Researcher: The target is a HIT domain-containing protein from Gammaproteobacteria.

Target sequence: MTTFALDPKLEADTFTIAESECNLLLLMNDVRYPWCILVPKRANTQEIYQLPRAEQIQLLTESSLLAETLMDEFILDKMNIGALGNVVSQLHIHHVGRTTTDDAWPNPVWGHSAAKAYSVKQKTETTRQIAHPHLTELFNFR

Starting minibinder: SNALEALKKIREIAEKKGYDEAKDQFDFLIKFFEGKVKLSDKFRKFLIEAIKKFMRILKQNMSKKNFSKEEKKEFEKQLQKFFKEINKYEQ

Modeller: All structures and binding effects here are computed, and none is measured.

Researcher: The first mutant is Q80E+F83K. The binder's Gln80 grazes target Phe74, Ile75 and Thr99, while its Phe83 rests against target Glu73 and Ile75. What happens?

Modeller: It is far inferior to the start by the score, with no reliable placement on the target. Charges beside greasy Ile75 may be costly, but the two effects can't be separated here.

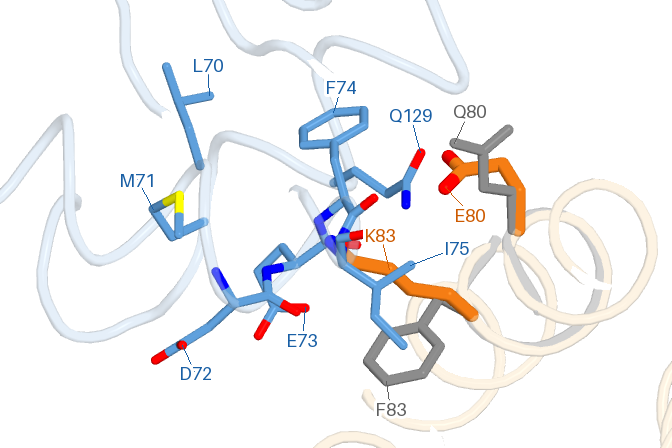
Q80E+F83K overlaid on the earlier pose near target Glu73, Phe74 and Ile75, with old side chains gray, new ones orange and target residues blue. These views use one predicted model apiece and draw its polar contacts as dashes; only those that persist from model to model count as bonds in the text.

Researcher: What about L79M? Binder Leu79 leans on target Ile75.

Modeller: By the score, this is far inferior, and the pose becomes uncertain. Methionine is also hydrophobic, so leucine's branched shape probably matters.

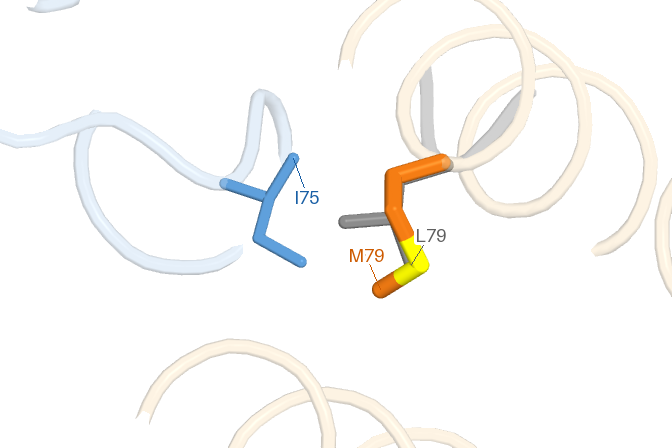
L79M overlaid on the earlier pose beside target Ile75.

Researcher: Next is K72R+F83R+K84G+N87G. Binder Lys72 hydrogen-bonds to target Thr100 and touches Thr101, Phe83 covers target Glu73 and Ile75, Lys84 forms a salt bridge with target Glu125, and Asn87 brushes target Glu73 and Gln129.

Modeller: The mutant is inferior by the score and has no dependable pose. Glycines may loosen the binder's fourth helix, and the Glu125 salt bridge can no longer form, but no single swap can be blamed.

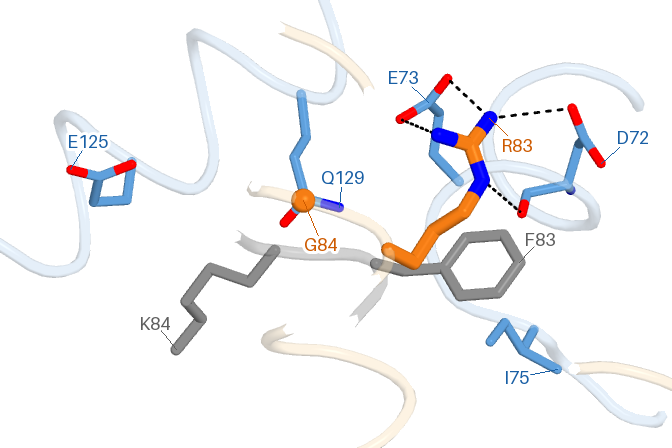
F83R and K84G near target Glu73, Ile75, Glu125 and Gln129.

Researcher: And K52E+E76K+F83E+K84H? Binder Lys52 and Lys84 pair with target Glu73 and Glu125, respectively. Binder Glu76 touches target Thr101 near the like-charged Asp77, and Phe83 lies over target Glu73 and Ile75.

Modeller: It comes out far inferior by the score, without a trustworthy pose. The new glutamates would face the target's acidic Glu73, so repulsion is a plausible contributor.

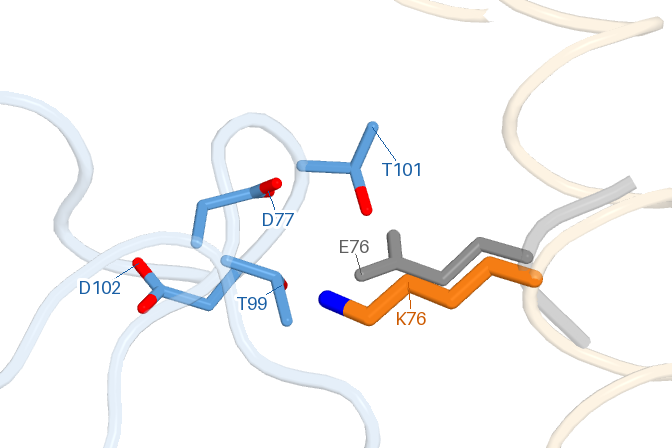
E76K overlaid on the earlier pose near target Asp77, Thr101 and Asp102.

Researcher: How does R56Y+K59T fare? In the binder's third helix, Arg56 pairs with target Glu73 and hydrogen-bonds to the Asp72 backbone. Lys59 pairs with target Asp77 and bonds to the Ile75 backbone. Both lie against Ile75.

Modeller: The score rates it far inferior, and the docking is unresolved. These long, positive side chains can both cover a hydrophobic residue and reach nearby acids, a combination that tyrosine and threonine presumably can't supply.

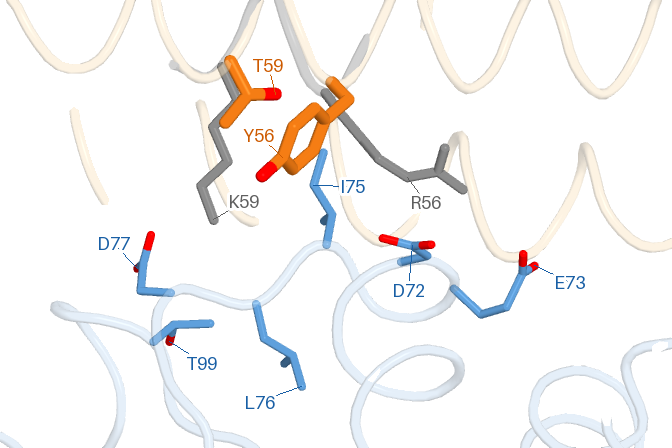
R56Y+K59T overlaid on the earlier pose near target Asp72, Glu73, Ile75 and Asp77.

Researcher: What does L79D do to the leucine's contact with target Ile75?

Modeller: This mutant is far inferior by the score, with no settled pose. A short, charged side chain is probably a poor partner for isoleucine.

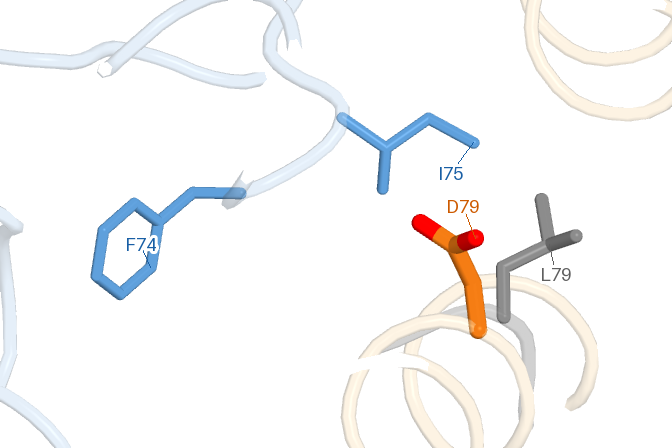
L79D overlaid on the earlier pose near target Phe74 and Ile75.

Researcher: Now Q80E alone, where the glutamine lightly touches target Phe74, Ile75 and Thr99.

Modeller: It is far inferior by the score and can't be placed with confidence, so this swap suffices for a large loss. Glutamate has nearly the same shape, which suggests that its charge, or its inability to donate a hydrogen bond, is responsible.

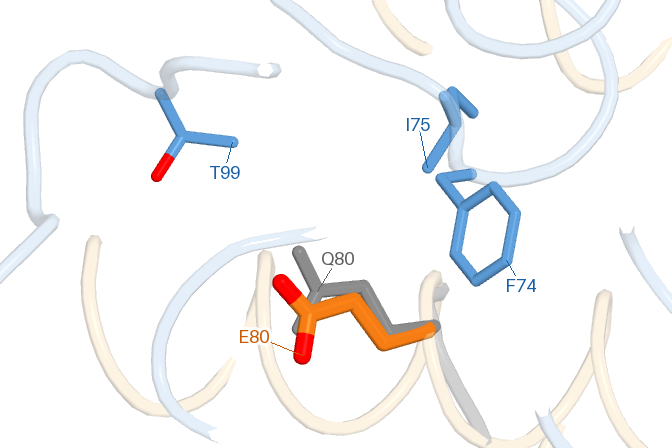
Q80E overlaid on the earlier pose near target Phe74, Ile75 and Thr99.

Researcher: Take E49Y+K52Q+K72R+E76I. Binder Glu49 sits near target Glu73, which Lys52 pairs with. Binder Lys72 bonds to target Thr100, and both it and Glu76 touch target Thr101.

Modeller: The result is far inferior by the score, and the pose is unreliable. Losing the Lys52 salt bridge may outweigh any relief from removing acids, though that swap isn't isolated.

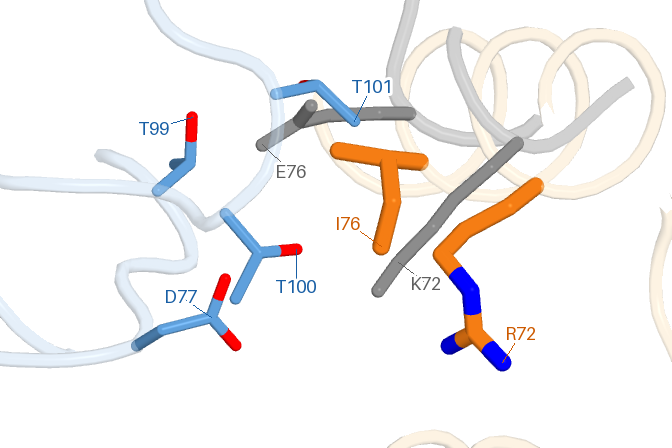
K72R and E76I near target Asp77, Thr99, Thr100 and Thr101.

Researcher: What of K73E+E76P+Q80R+N87E? Binder Lys73 and Glu76 touch target Thr101. Gln80 skims target Phe74, Ile75 and Thr99, and Asn87 skims target Glu73 and Gln129.

Modeller: By the score it is far inferior, with no clear binding position. Proline within a helix tends to disrupt it, which is one possible cause among several.

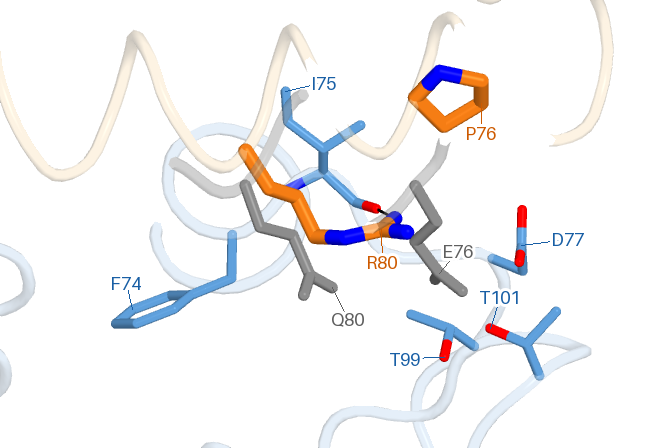
Q80R and E76P near target Phe74, Ile75, Asp77 and Thr101.

Researcher: Then E49K+L79F+K84R+N87H. Binder Glu49 is near target Glu73, Leu79 meets target Ile75, Lys84 pairs with target Glu125, and Asn87 grazes target Glu73 and Gln129.

Modeller: That is inferior by the score. Binder His87 bonds to the target's Arg128 backbone and joins Arg84 against Gln129. However, the Glu125 salt bridge is gone, Lys49 finds no lasting partner, Phe79 hardly reaches Ile75, and binder Arg56 slips off it. Poorer coverage of Ile75 may be part of the cost.

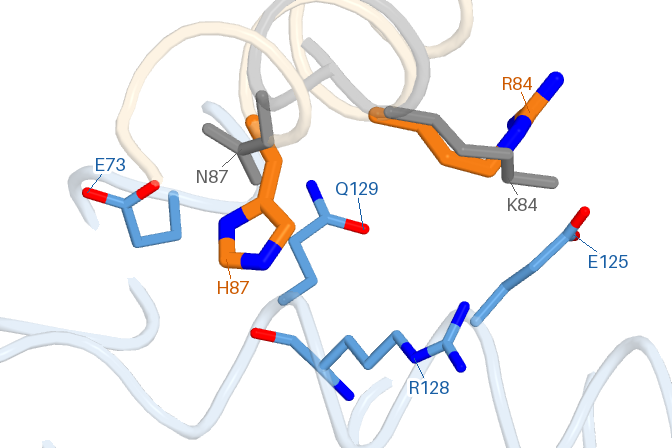
N87H and K84R near target Glu125, Arg128 and Gln129.

Researcher: And N87S alone, replacing the asparagine that brushes target Glu73 and Gln129?

Modeller: It is superior by the score and becomes the best design so far. Binder Ser87 hydrogen-bonds to target Arg128, Glu49 gains a bond to target His132, and Lys84 settles against target Glu125, although Lys88 nears the like-charged Arg128. A small polar side chain may let the helices sit more snugly.

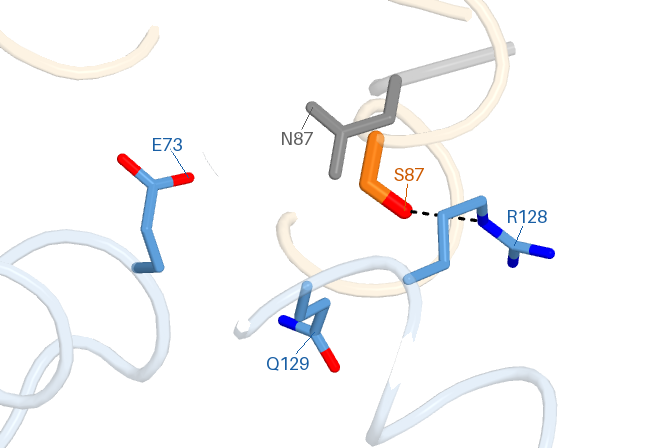
N87S near target Glu73, Arg128 and Gln129.

Researcher: On that design, consider K59T+K73H+E76P+K84F. Binder Lys59 holds target Ile75 and Asp77, and Lys73 touches target Thr101. Glu76 now bonds to target Thr99, Thr100 and Thr101, while Lys84 engages target Glu125 and Gln129.

Modeller: The score puts it far inferior to the best design so far, and the pose is in doubt. Removing salt-bridging lysines and putting proline in a helix could each contribute.

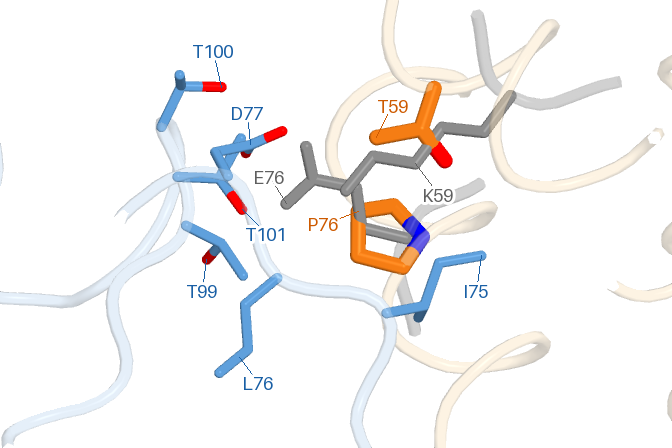
E76P and K59T overlaid on the earlier pose near target Ile75, Asp77 and Thr99.

Researcher: What about F83M, at the ring that covers target Glu73 and Ile75?

Modeller: It is far inferior by the score, with no convincing pose. In this setting, a flexible chain may support the contact less well than a rigid ring.

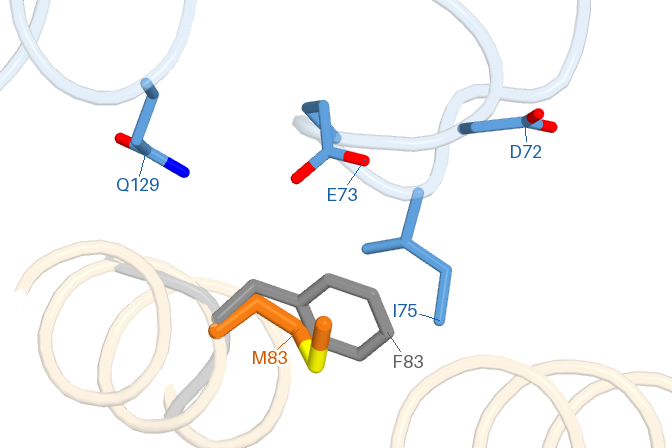
F83M overlaid on the earlier pose near target Glu73 and Ile75.

Researcher: How about E76L? That glutamate bonds to target Thr99, Thr100 and Thr101 but lies near target Asp77.

Modeller: This one is inferior by the score. Leu76 touches target Ile75 and Thr99, and binder Gln80 gains a bond to the target's Phe74 backbone. Yet the threonine bonds vanish, binder Arg56 and Leu79 leave Ile75, and Lys59 loses its bond to that backbone. Removing the charge is apparently not enough when hydrogen bonding goes too.

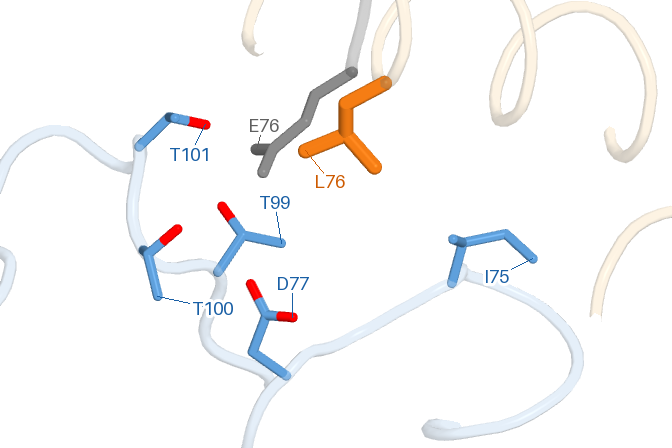
E76L near target Ile75, Asp77 and Thr99.

Researcher: Next, A22G+F83M. Binder Ala22 is in a loop with no persistent target contact, and Phe83 rests on target Glu73 and Ile75.

Modeller: By the score, the pair is far inferior, and its placement is uncertain. F83M fares similarly alone, so the glycine offers no evident rescue.

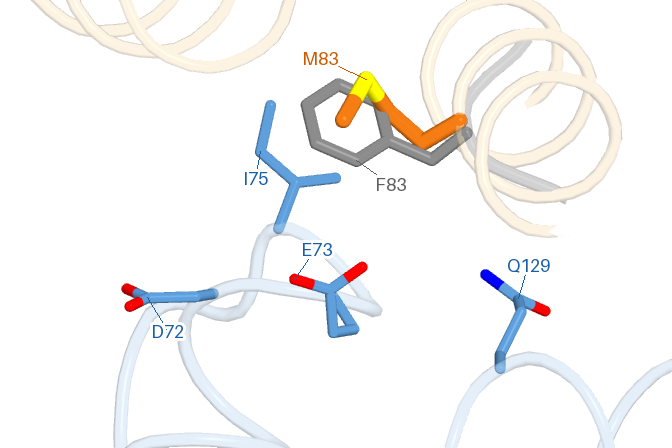
F83M overlaid on the earlier pose near target Asp72, Glu73 and Ile75.

Researcher: And K59L+E76K+K84E+S87K? Binder Lys59 and Lys84 pair with target Asp77 and Glu125, respectively. Glu76 bonds to the target's threonines, and Ser87 to target Arg128.

Modeller: It ranks as far inferior by the score, with no credible pose. Binder Glu84 would face target Glu125, and Lys87 would face target Arg128, so like-charge repulsion may contribute.

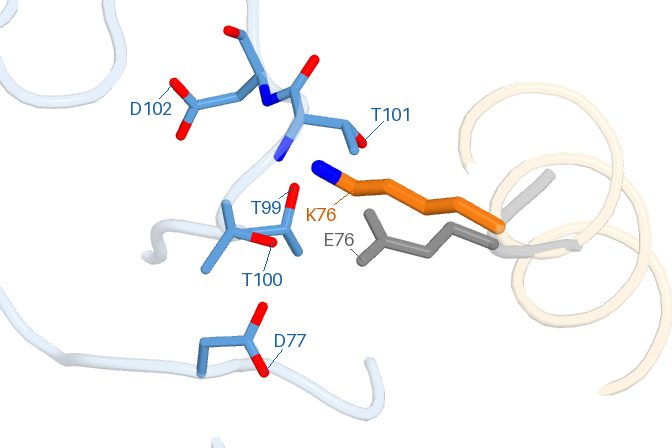
E76K overlaid on the earlier pose near target Asp77, Thr99 and Thr101.

Researcher: What happens with E76Q+F83M? Binder Glu76 bonds to the target's threonines near Asp77, and Phe83 covers target Glu73 and Ile75.

Modeller: The mutant is superior by the score and is now the best design so far. Binder Gln76 bonds to the target's Ile75 backbone and touches Thr99, Gln80 bonds to the Phe74 backbone, and Met83 keeps the ring's contacts. The bonds from binder Arg56 to target Asp72 and from binder Lys72 to target Thr100 are lost.

Since F83M alone is a large loss, E76Q makes the difference here, probably by shedding charge near Asp77 while still forming a hydrogen bond. Whether methionine itself helps remains unknown.

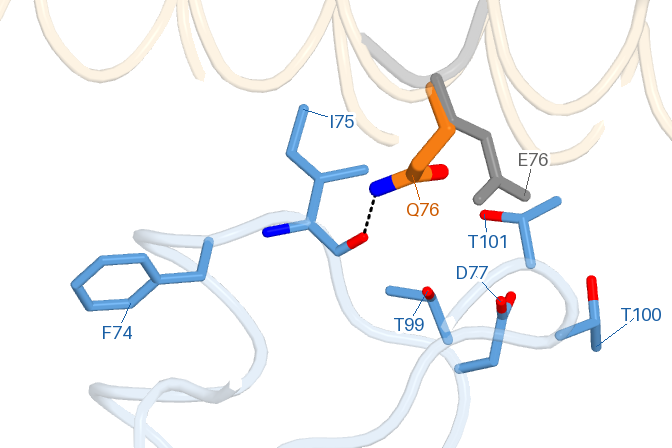
E76Q near target Phe74, Ile75, Asp77 and Thr99.

Researcher: From there, take L29I+N61A+K69E+E90S. Binder Glu90 lies near target Glu73, and the other three have no stable target contact.

Modeller: It is superior by the score, so all four swaps carry forward. None of the new residues steadily touches the target. Binder Ser87 gains contact with target Gln129, while binder Lys72 leaves target Thr101. Less repulsion from target Glu73 may help, but the contacts don't single out a cause.

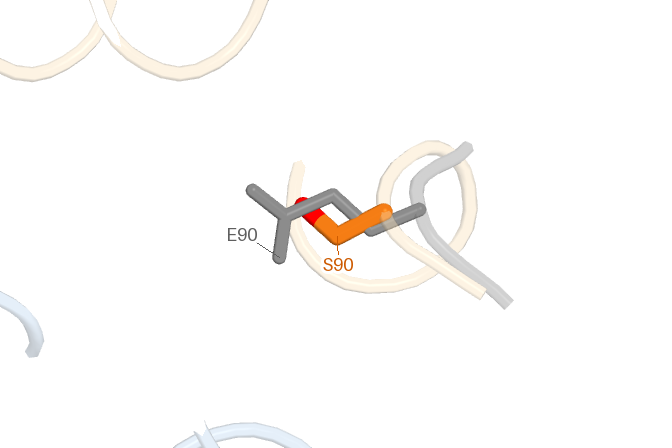
E90S, with no target residue close enough to be drawn.

Researcher: What does Q76E do on that design? The glutamine bonds to the target's Ile75 backbone and touches Thr99.

Modeller: The reversal is inferior by the score. Glu76 still touches target Thr99 but loses the backbone bond, and binder Lys84 comes away from target Gln129. This supports the inference that the neutral amide suits this spot.

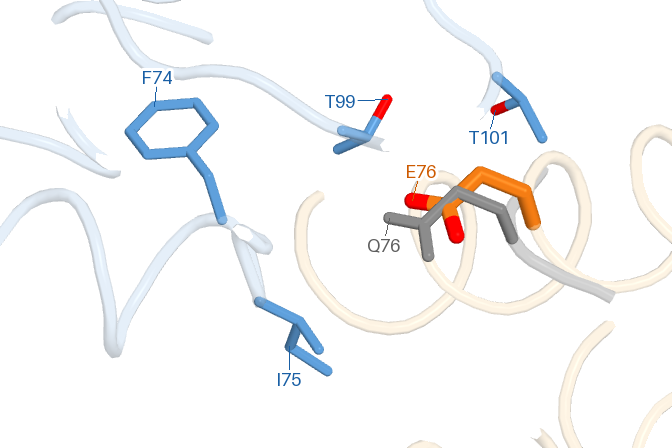
Q76E near target Phe74, Ile75, Thr99 and Thr101.

Researcher: Which design is best overall?

Modeller: The one carrying L29I+N61A+K69E+E76Q+F83M+N87S+E90S. It is far superior to the start by the score, and its predicted interface is confident.

Final sequence: SNALEALKKIREIAEKKGYDEAKDQFDFIIKFFEGKVKLSDKFRKFLIEAIKKFMRILKQAMSKKNFSEEEKKEFQKQLQKFMKEISKYSQ

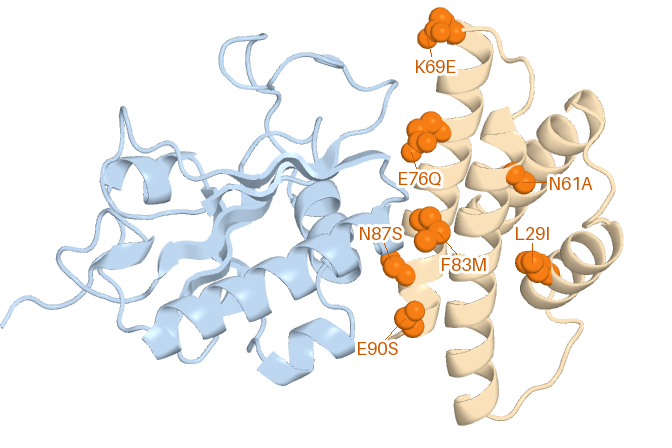
The whole final complex, with the target pale blue, the binder pale orange and side chains that differ from the start as orange spheres.

Researcher: What does this target want from a binder?

Modeller: The predictions favor covering target Ile75 with the binder's Leu79, the stems of Arg56 and Lys59, and a hydrophobic residue at 83. Methionine there comes out ahead only alongside Gln76. Neutral glutamines at binder positions 76 and 80 suit the target's backbone at Ile75 and Phe74.

Around that core, they favor positive side chains facing the target's acids: in the final model, binder Lys52, Arg56, Lys59 and Lys84 pair with target Glu73, Asp72, Asp77 and Glu125, respectively. A small serine suits binder position 87, near target Arg128 and Gln129.

They disfavor replacing the binder's Leu79, putting glutamate at 80, and using glutamate or leucine at 76. Charges at 83, proline or glycine in the fourth helix, and removal of the salt bridges also look unfavorable, though that evidence comes only from combined swaps.